Designing a minibinder against a CRISPR type III-associated protein

This site on a CRISPR type III-associated protein domain-containing protein poses a mixed chemical problem. Its strands and loops expose backbone groups that need hydrogen-bond partners, while hydrophobic side chains lie close to both acidic and basic ones.

Target sequence: MHKTRYNALSVAFQISPRGPLLIKAGGISANPTLPDMQFVRTYHPEKGETVYIPGSSLKGVVRGFVEKALRTLDDHTSWQWACPTFPDEDESCAKKLGKEENSATIYKNSCGACRLFGHTRLKGRVAFTDLLPVDEVKTEIRYGVAISRLSHAVAHGPFEMEVAVAGTFEGYLILENFELWQLGLLVLAFQGMNSGLLQIGFGKNRGFGEVAVQVQEARLDEVTSGMEIGLWRGLADFVSDEEKTRYGLSTTFTLNGMPDPLRTEPLGLYTRRIYDPKRWDEVAQRVTDKLGTT

Starting binder, 86 residues: MSAAERRLRELNRRSQALVREYEEWMRNGGRRDVRRRRELKRRYMELLRQFKEFRRKYPEEYIKMMDKSLNQGGKVNFNELFYPKN

This is the structural model for those sequences.
């Protein structure tokens, strides 16, 4: 039944370094003319080869933060829990549900982190695009000497790290057929980055990875039937009572009295509500306030 | 002991000495001792060049050492040699 598109949210956002940032390319470079640790690069149609933040890297960091929050709640009678980090652990959702074939049963019996981010048997509700530079990103070299922990901290040699120190990366967070508590957890992660509770990339314990996150625009698409400007519906609000039960959907996380959008647009069977940064800040506050009462 | 292993031991001894002298410099006034900073920076850059030469000659041995150290161990930050505030 999740083959029908009920709601979708697209959030355009920017990330800027507040200190040195490194999303490292694969292993140690064999080319002696390059830094030992390089910032990962991709091809940009207008800029050519450029540094970027892979969506998968950001998704993984956000997942780790959300898992810690869910483990603090630790309510296995609802979505408010997280299974072990590694999928081959006996208590992981991927392993416990490995032979299950019913998609509703898989979703219902998965933890909150797996419902949002997915596992081998479950497509997640959230996607992050790659974050590409909107302007020139300034990089510089940072210098150190490597130390072997296994050899009583014996020094192994100098190395170079390529870090981003200024500039802005932009991408999208995309949710489809989602429950509103899932958005709330993602908003908490963005707040974590802005408050310094969550760093991204390499060297978090060494003062790397402090960033600022700014939402530029959000677009909420809901089926037009039953849509109200001040009402944000979760997935449970679009499906039958039977489907709510089969999927174990939350019925207590509908949001009333939400801010008016900047504008609306018809989109076939859907109505699109568009939110600028100011209106989005109010949405974010309302969603996180609701998380605080569950 | 192979030629690669012998050279790596020599370079690692130099790295250890540099780390000790850098940490002493930081404890004993740091930025105010500009002459010592320039000397330590020069030695760091020369050692870096020697490790880049080792990486070129013995890439497998270099990658094995550095991958282990950077993924499992730590580092000593040397940025004070390169980015003085004054």
């Amino acid at each position: 039944m999740h083959k029908t598109r009920y709601n979708a949210l697209s959030v355009a956002f920017q990330i800027s370094p507040r200190g040195p940032l490194l999303i490292k390319a694969g292993g140690i470079s064999a080319n002696p003319t390059l830094p030992d640790m390089q910032f990962v690069r991709t091809y940009h149609p207008e800029k050519g080869e450029t540094v970027y933040i892979p969506g998968s890297s950001l998704k993984g960091v956000v997942r780790g933060f959300v898992e810690k929050a869910l483990r603090t709640l630790d309510d296995h009678t609802s979505w408010q829990w997280a299974c072990p980090t590694f999928p081959d652990e006996d208590e992981s959702c991927a392993k416990k549900l490995g032979k299950e074939e019913n998609s509703a049963t898989i979703y219902k019996n998965s933890c909150g982190a797996c419902r949002l981010f997915g596992h081998t048997r479950l497509k997640g509700r959230v996607a992050f695009t790659d974050l590409l530079p909107v302007d020139e990103v300034k990089t510089e070299i940072r210098y150190g000497v490597a130390i072997s922990r296994l050899s009583h901290a014996v020094a192994h040699g100098p190395f170079e790290m390529e870090v981003a120190v200024a500039g802005t990366f932009e991408g999208y967070l995309i949710l489809e057929n989602f429950e509103l508590w899932q958005l709330g957890l993602l908003v908490l992660a963005f707040q974590g980055m802005n408050s310094g509770l969550l760093q991204i990339g390499f060297g978090k314990n060494r003062g790397f990875g402090e960033v600022a996150v700014q939402v530029q625009e959000a677009r909420l698409d809901e089926v037009t039937s039953g849509m109200e400007i001040g009402l944000w519906r979760g997935l449970a609000d679009f499906v039958s009572d039977e489907e709510k039960t089969r999927y174990g959907l939350s019925t207590t996380f509908t949001l009333n009295g939400m801010p008016d959008p900047l504008r609306t647009e018809p989109l076939g069977l859907y109505t699109r509500r568009i939110y600028d940064p100011k209106r989005w800040d109010e949405v974010a506050q309302r969603v996180t306030d609701k998380l605080g009462t569950t | 002991m192979s030629a690669a292993e012998r050279r790596l031991r020599e370079l690692n001894r130099r790295s250890q000495a540099l780390v000790r002298e850098y940490e002493e410099w930081m404890r004993n006034g740091g930025r105010r001792d500009v002459r010592r900073r320039r000397e330590l920076k020069r030695r760091y850059m020369e050692l870096l060049r020697q490790f880049k030469e080792f990486r070129r000659k013995y890439p497998e041995e270099y990658i094995k050492m550095m991958d282990k150290s950077l993924n499992q161990g730590g580092k000593v930050n040397f940025n004070e040699l390169f980015y003085p505030k004054n």

All structures and binding effects here come from computation rather than experiment. The starting binder met the target with three helices and a tail, whose short strand paired with the target's backbone around V145. Each mutant was made from the baseline, the best design up to that point, and compared with it.

S15A/L48W/F78H gave a large predicted loss. In the baseline, the binder's S15 touched target A155, L48 lay against target P158 and E160, and F78 covered target G144 and V145 while pairing with the Y143 backbone. The mutant could not be placed reliably, so its contacts are unknown. A bulky tryptophan or a more polar histidine may have fitted poorly, but no edit was isolated.

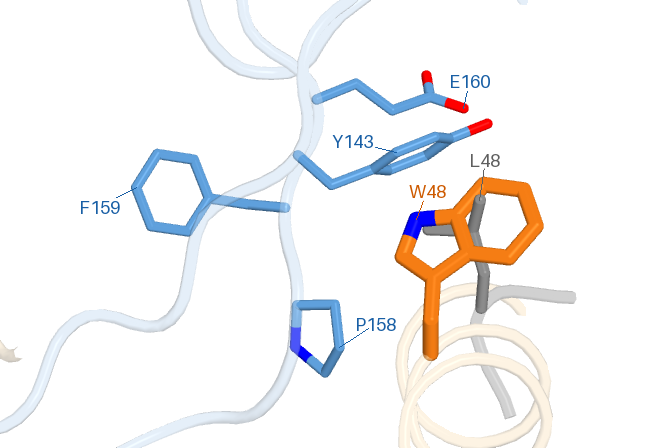
L48W beside target Y143, P158, F159 and E160, with the old side chain gray, the new one orange and the target's residues blue. The close-ups each come from a single predicted structure, whose polar contacts are dashed; the discussion ignores those that don't recur across predictions.

With Q72I, in the loop after helix 3, predicted binding was weaker. The glutamine had only grazed target R149, whereas isoleucine rested on target A155. Helix 1 contacts shifted toward target V154, and the binder's Y44 lost target V145. These changes do not clearly explain the result.

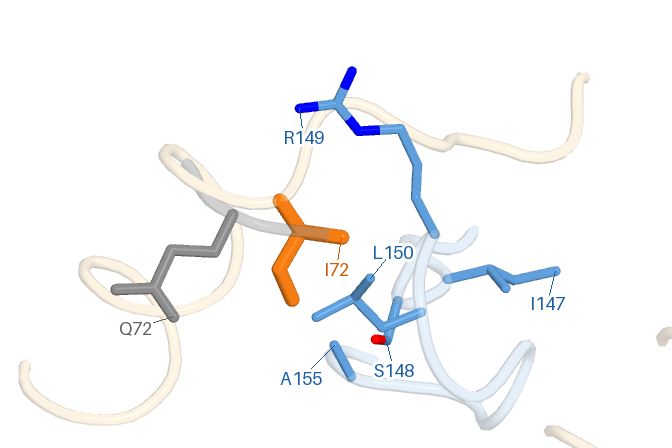
Q72I with target I147, S148, R149, L150 and A155.

K75F, in the binder's short strand, raised predicted affinity. Lysine had lain against target F159, M161 and R206. Phenylalanine kept those neighbors, reached F202 and G203, and hydrogen-bonded to R206 through its backbone. The ring probably filled this largely hydrophobic pocket better, while removing a positive charge beside an arginine. K75F entered the baseline.

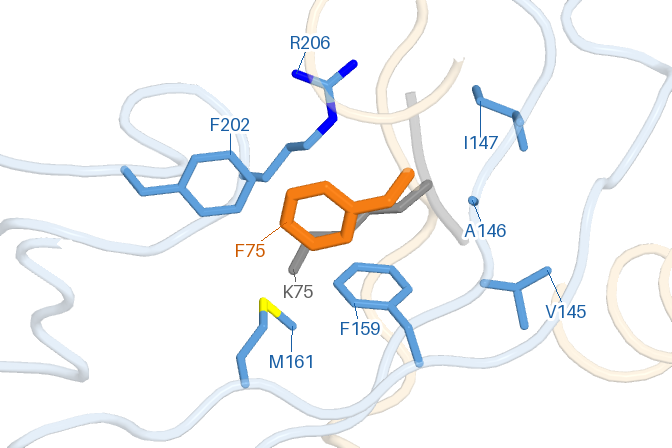
K75F among target V145, A146, I147, F159, M161, F202 and R206.

S69F, in helix 3, left predicted binding about the same. Serine's hydrogen bond to target H156 gave way to a ring spread across target A146 to S148 and V154 to H156. Meanwhile the binder's M66 lost target A146, and its N71 lost a hydrogen bond to target K24. Gains and losses may have cancelled, and serine stayed.

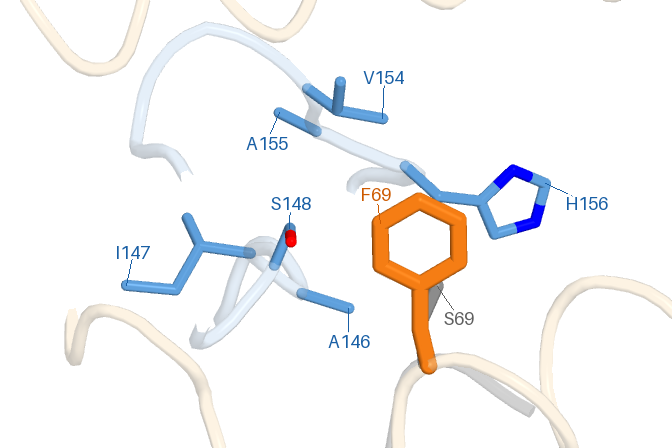
S69F against target A146, I147, S148, V154, A155 and H156.

The modelled interaction was likewise essentially unchanged by L70F, the next position in that helix. Leucine already touched target M37, A146 and F159. Phenylalanine added I28 and F202, though the binder's N71 again lost target K24. The patch apparently accepted either hydrophobe without rewarding extra bulk, and leucine was retained.

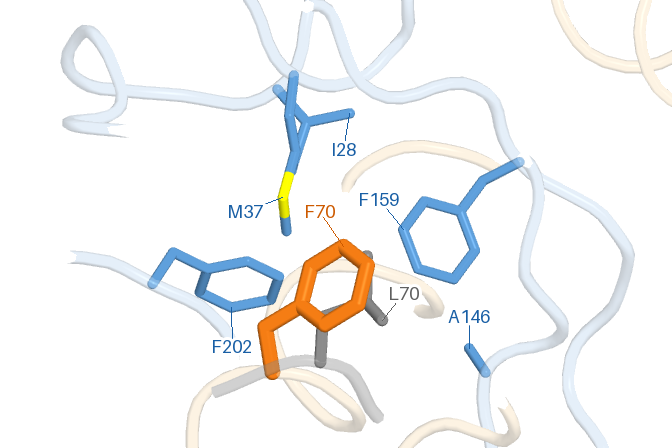
L70F with target I28, M37, A146, F159 and F202.

K52G/L70R/Y83T was predicted to bind more weakly. None of the new residues held a lasting contact. Gone were the helix 2 salt bridge from K52 to target E160, the hydrophobic contacts of L70, and the hold of the tail's Y83 on target E140, I141 and R142. Arginine seems ill suited to a patch that accepted leucine and phenylalanine, but any of these edits could have contributed.

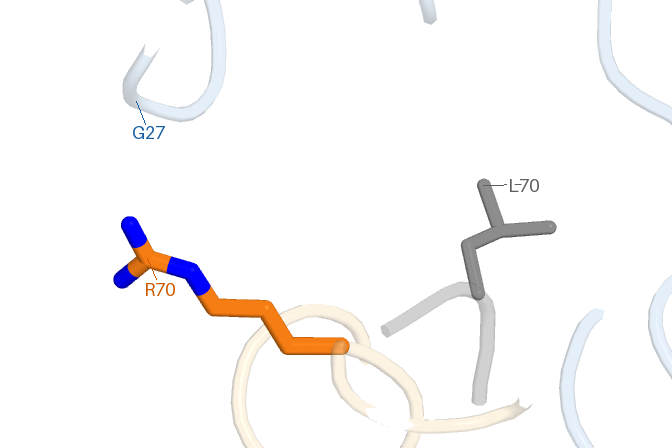
L70R near target G27, with the old binder laid onto the new pose.

N12Q made no appreciable difference to predicted affinity and was not adopted. In helix 1, asparagine had touched target A155 and H156, while the longer glutamine kept only H156. The similar amide chemistry may explain the tolerance.

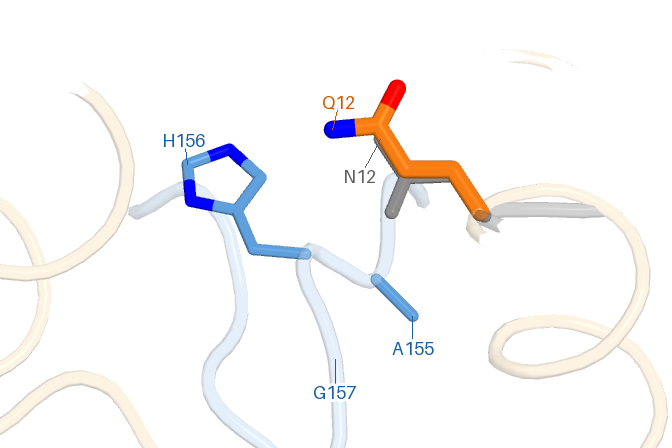
N12Q beside target A155, H156 and G157.

For S69Y/G74S/F82L, predicted affinity fell sharply. The binder's Y69 traded serine's hydrogen bond for contact with target V154 and H156. In the tail, S74 kept the backbone pairing with target I147 and added a hydrogen bond to R206, while L82 still touched target Y143. Elsewhere, contacts with target R142, V145 and A146 were lost. Since phenylalanine was tolerated at 69, a ring there seems an insufficient explanation. Replacing the flexible glycine could have strained the loop, but the cause remains unresolved.

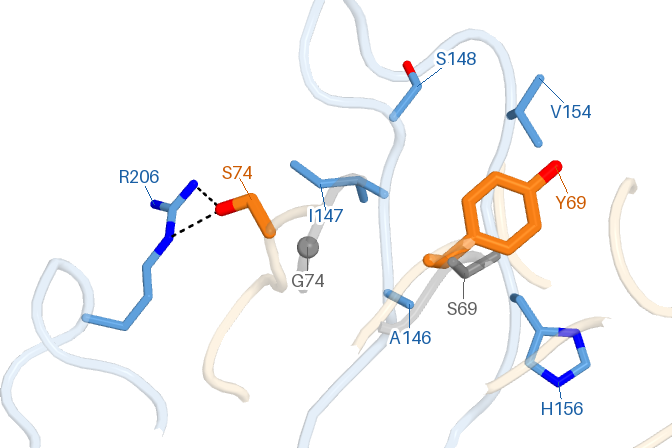
S69Y and G74S with target A146, I147, S148, V154, H156 and R206.

Q16M/Y44E/L47G made the modelled interaction much weaker. In helix 1, methionine lost glutamine's hydrogen bonds to the target backbone from A153 to A155. In helix 2, Y44 had covered target Y143 to V145 and P158 and bonded to the G144 and F159 backbone, with L47 also against P158. Glutamate and glycine scarcely reached this surface. Losing hydrophobic cover probably mattered, and glycine may have loosened the helix, though the effects cannot be separated.

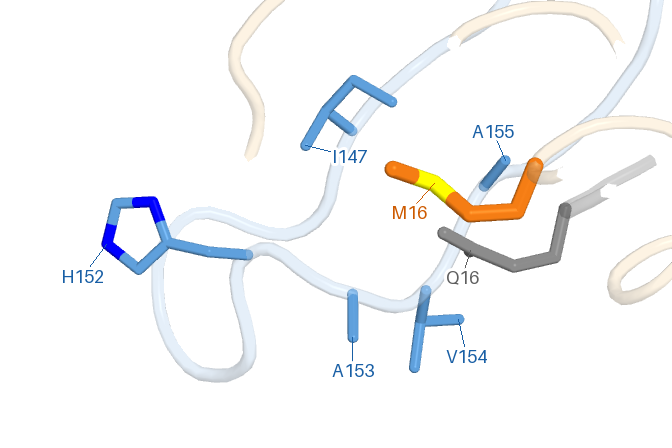
Q16M with target I147, H152, A153, V154 and A155.

A large predicted loss followed L47Y/F51L/N79A. Beforehand, the binder's L47 and F51 both met target P158, F51 also lay along H156 and G157, and the tail's N79 hydrogen-bonded to target R142. No dependable arrangement of the complex emerged. Reshaping the cover over the proline may have hurt, as may removing the tail's hydrogen bond.

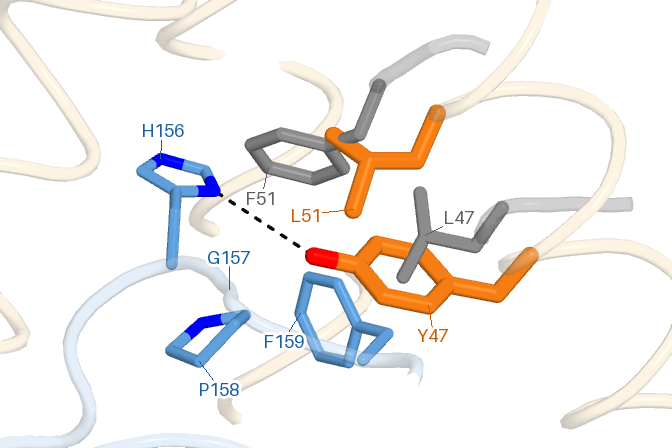
F51L and L47Y near target H156, G157, P158 and F159.

Y62D, in helix 3, lowered predicted affinity. Tyrosine had hydrogen-bonded to target D36, whereas aspartate bonded to target H156. The short acid presumably could not replace tyrosine's reach or its donor hydroxyl, and would be repelled by D36.

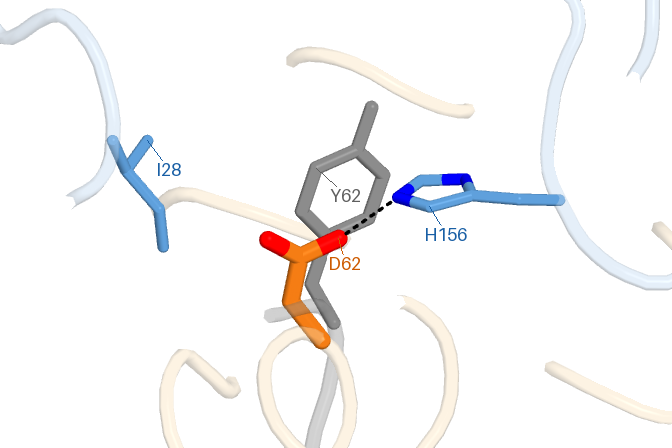
Y62D with target I28 and H156, the old binder laid onto the new pose.

Predicted binding was weaker for Q16M/K52Y/D67L. The binder's M16 again touched the target loop around A153 without hydrogen-bonding to it. Y52 replaced the salt bridge to target E160 with a neutral hydrogen bond, and L67, in helix 3, settled against target I28, which aspartate had only brushed. The lost polar interactions may have outweighed that new contact, but none of these edits was tested alone.

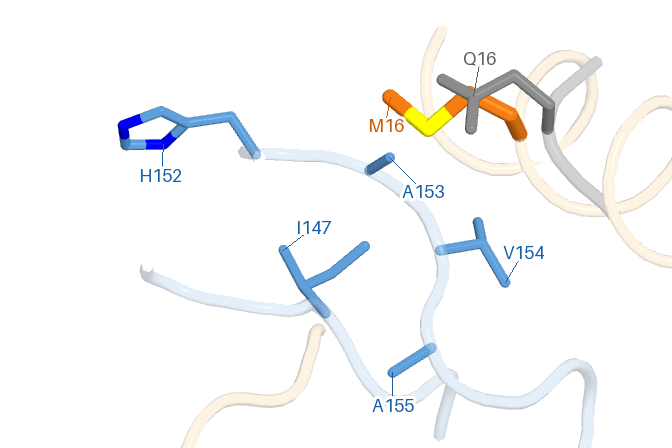
Q16M in this mutant, with target I147, H152, A153, V154 and A155.

Y44F/M66S/D67E produced a predicted gain. The binder's F44 stayed against target Y143 and P158 but gave up G144, V145 and tyrosine's hydrogen bonds. In helix 3, S66 left methionine's contacts with target A146 and F159, touching I28 and hydrogen-bonding to H156 instead. E67 and Y62 also met target I28. A better-seated helix 3 is one possible reason, although no single edit can be credited. All three joined the baseline.

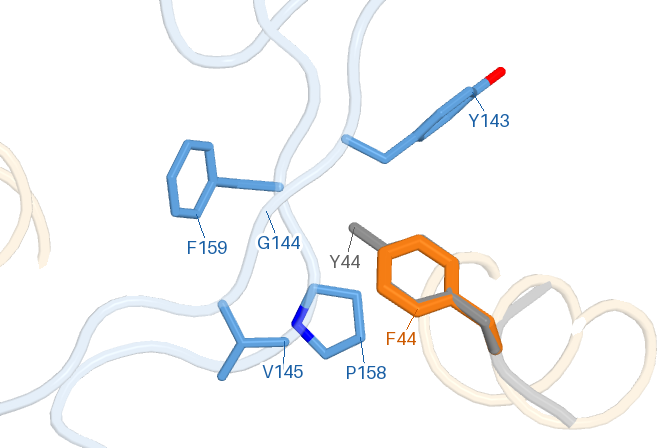
Y44F with target Y143, G144, V145, P158 and F159.

With F82Q, in the tail, the modelled interaction got weaker. Phenylalanine had rested on target Y143. Glutamine still touched it, reached R142 and hydrogen-bonded to the I141 and Y143 backbone, but the binder's F75 lost its backbone bond to target R206. The new hydrogen bonds apparently did not compensate for the ring, which was kept.

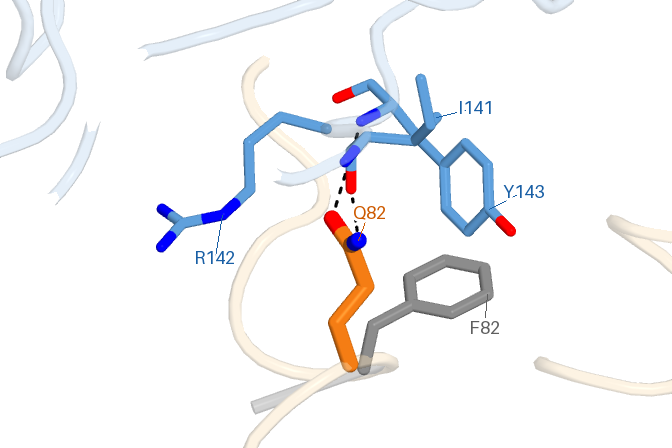
F82Q beside target I141, R142 and Y143.

The best design overall carried Y44F/M66S/D67E/K75F. It showed a large predicted gain over the start, with a confidently modelled interface.

Final sequence: MSAAERRLRELNRRSQALVREYEEWMRNGGRRDVRRRRELKRRFMELLRQFKEFRRKYPEEYIKMSEKSLNQGGFVNFNELFYPKN

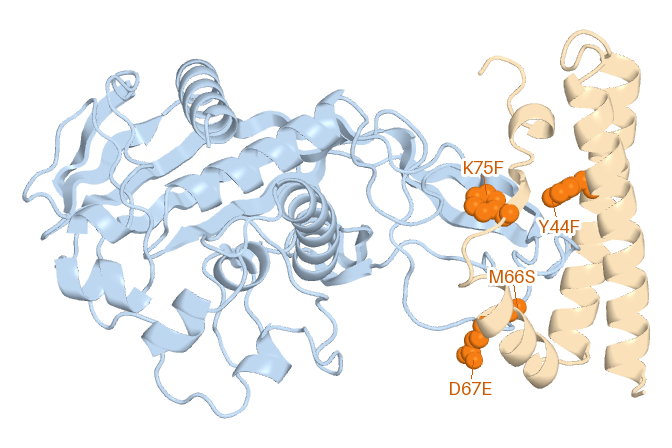
The final complex, with the target pale blue, the binder pale orange and side chains that differ from the start as orange spheres.

The predictions favor an aromatic residue at binder position 75, in the pocket formed by target F159, M161 and F202. This was the only gain traced to a single edit. Around it, binder residues 74, 76 and 78 paired with the target backbone at I147, V145 and Y143. Single edits also favor tyrosine at binder position 62, facing target D36, and phenylalanine at 82, against target Y143. Position 70 accepted leucine or phenylalanine.

Combined edits give less certain support to hydrophobic cover over target P158 from binder F44, L47, L48 and F51, to the binder's S66 and E67 near target I28, and to its polar Q16 and K52, facing the target's V154 backbone and E160. The binder's R55 formed a salt bridge with target D36 but was never varied.

The predictions argue against aspartate at binder position 62, isoleucine at 72 and glutamine at 82, and more tentatively against charge at 44 or 70. Extra contact alone did not suffice: phenylalanine at 69 or 70 touched more of the target without a predicted gain.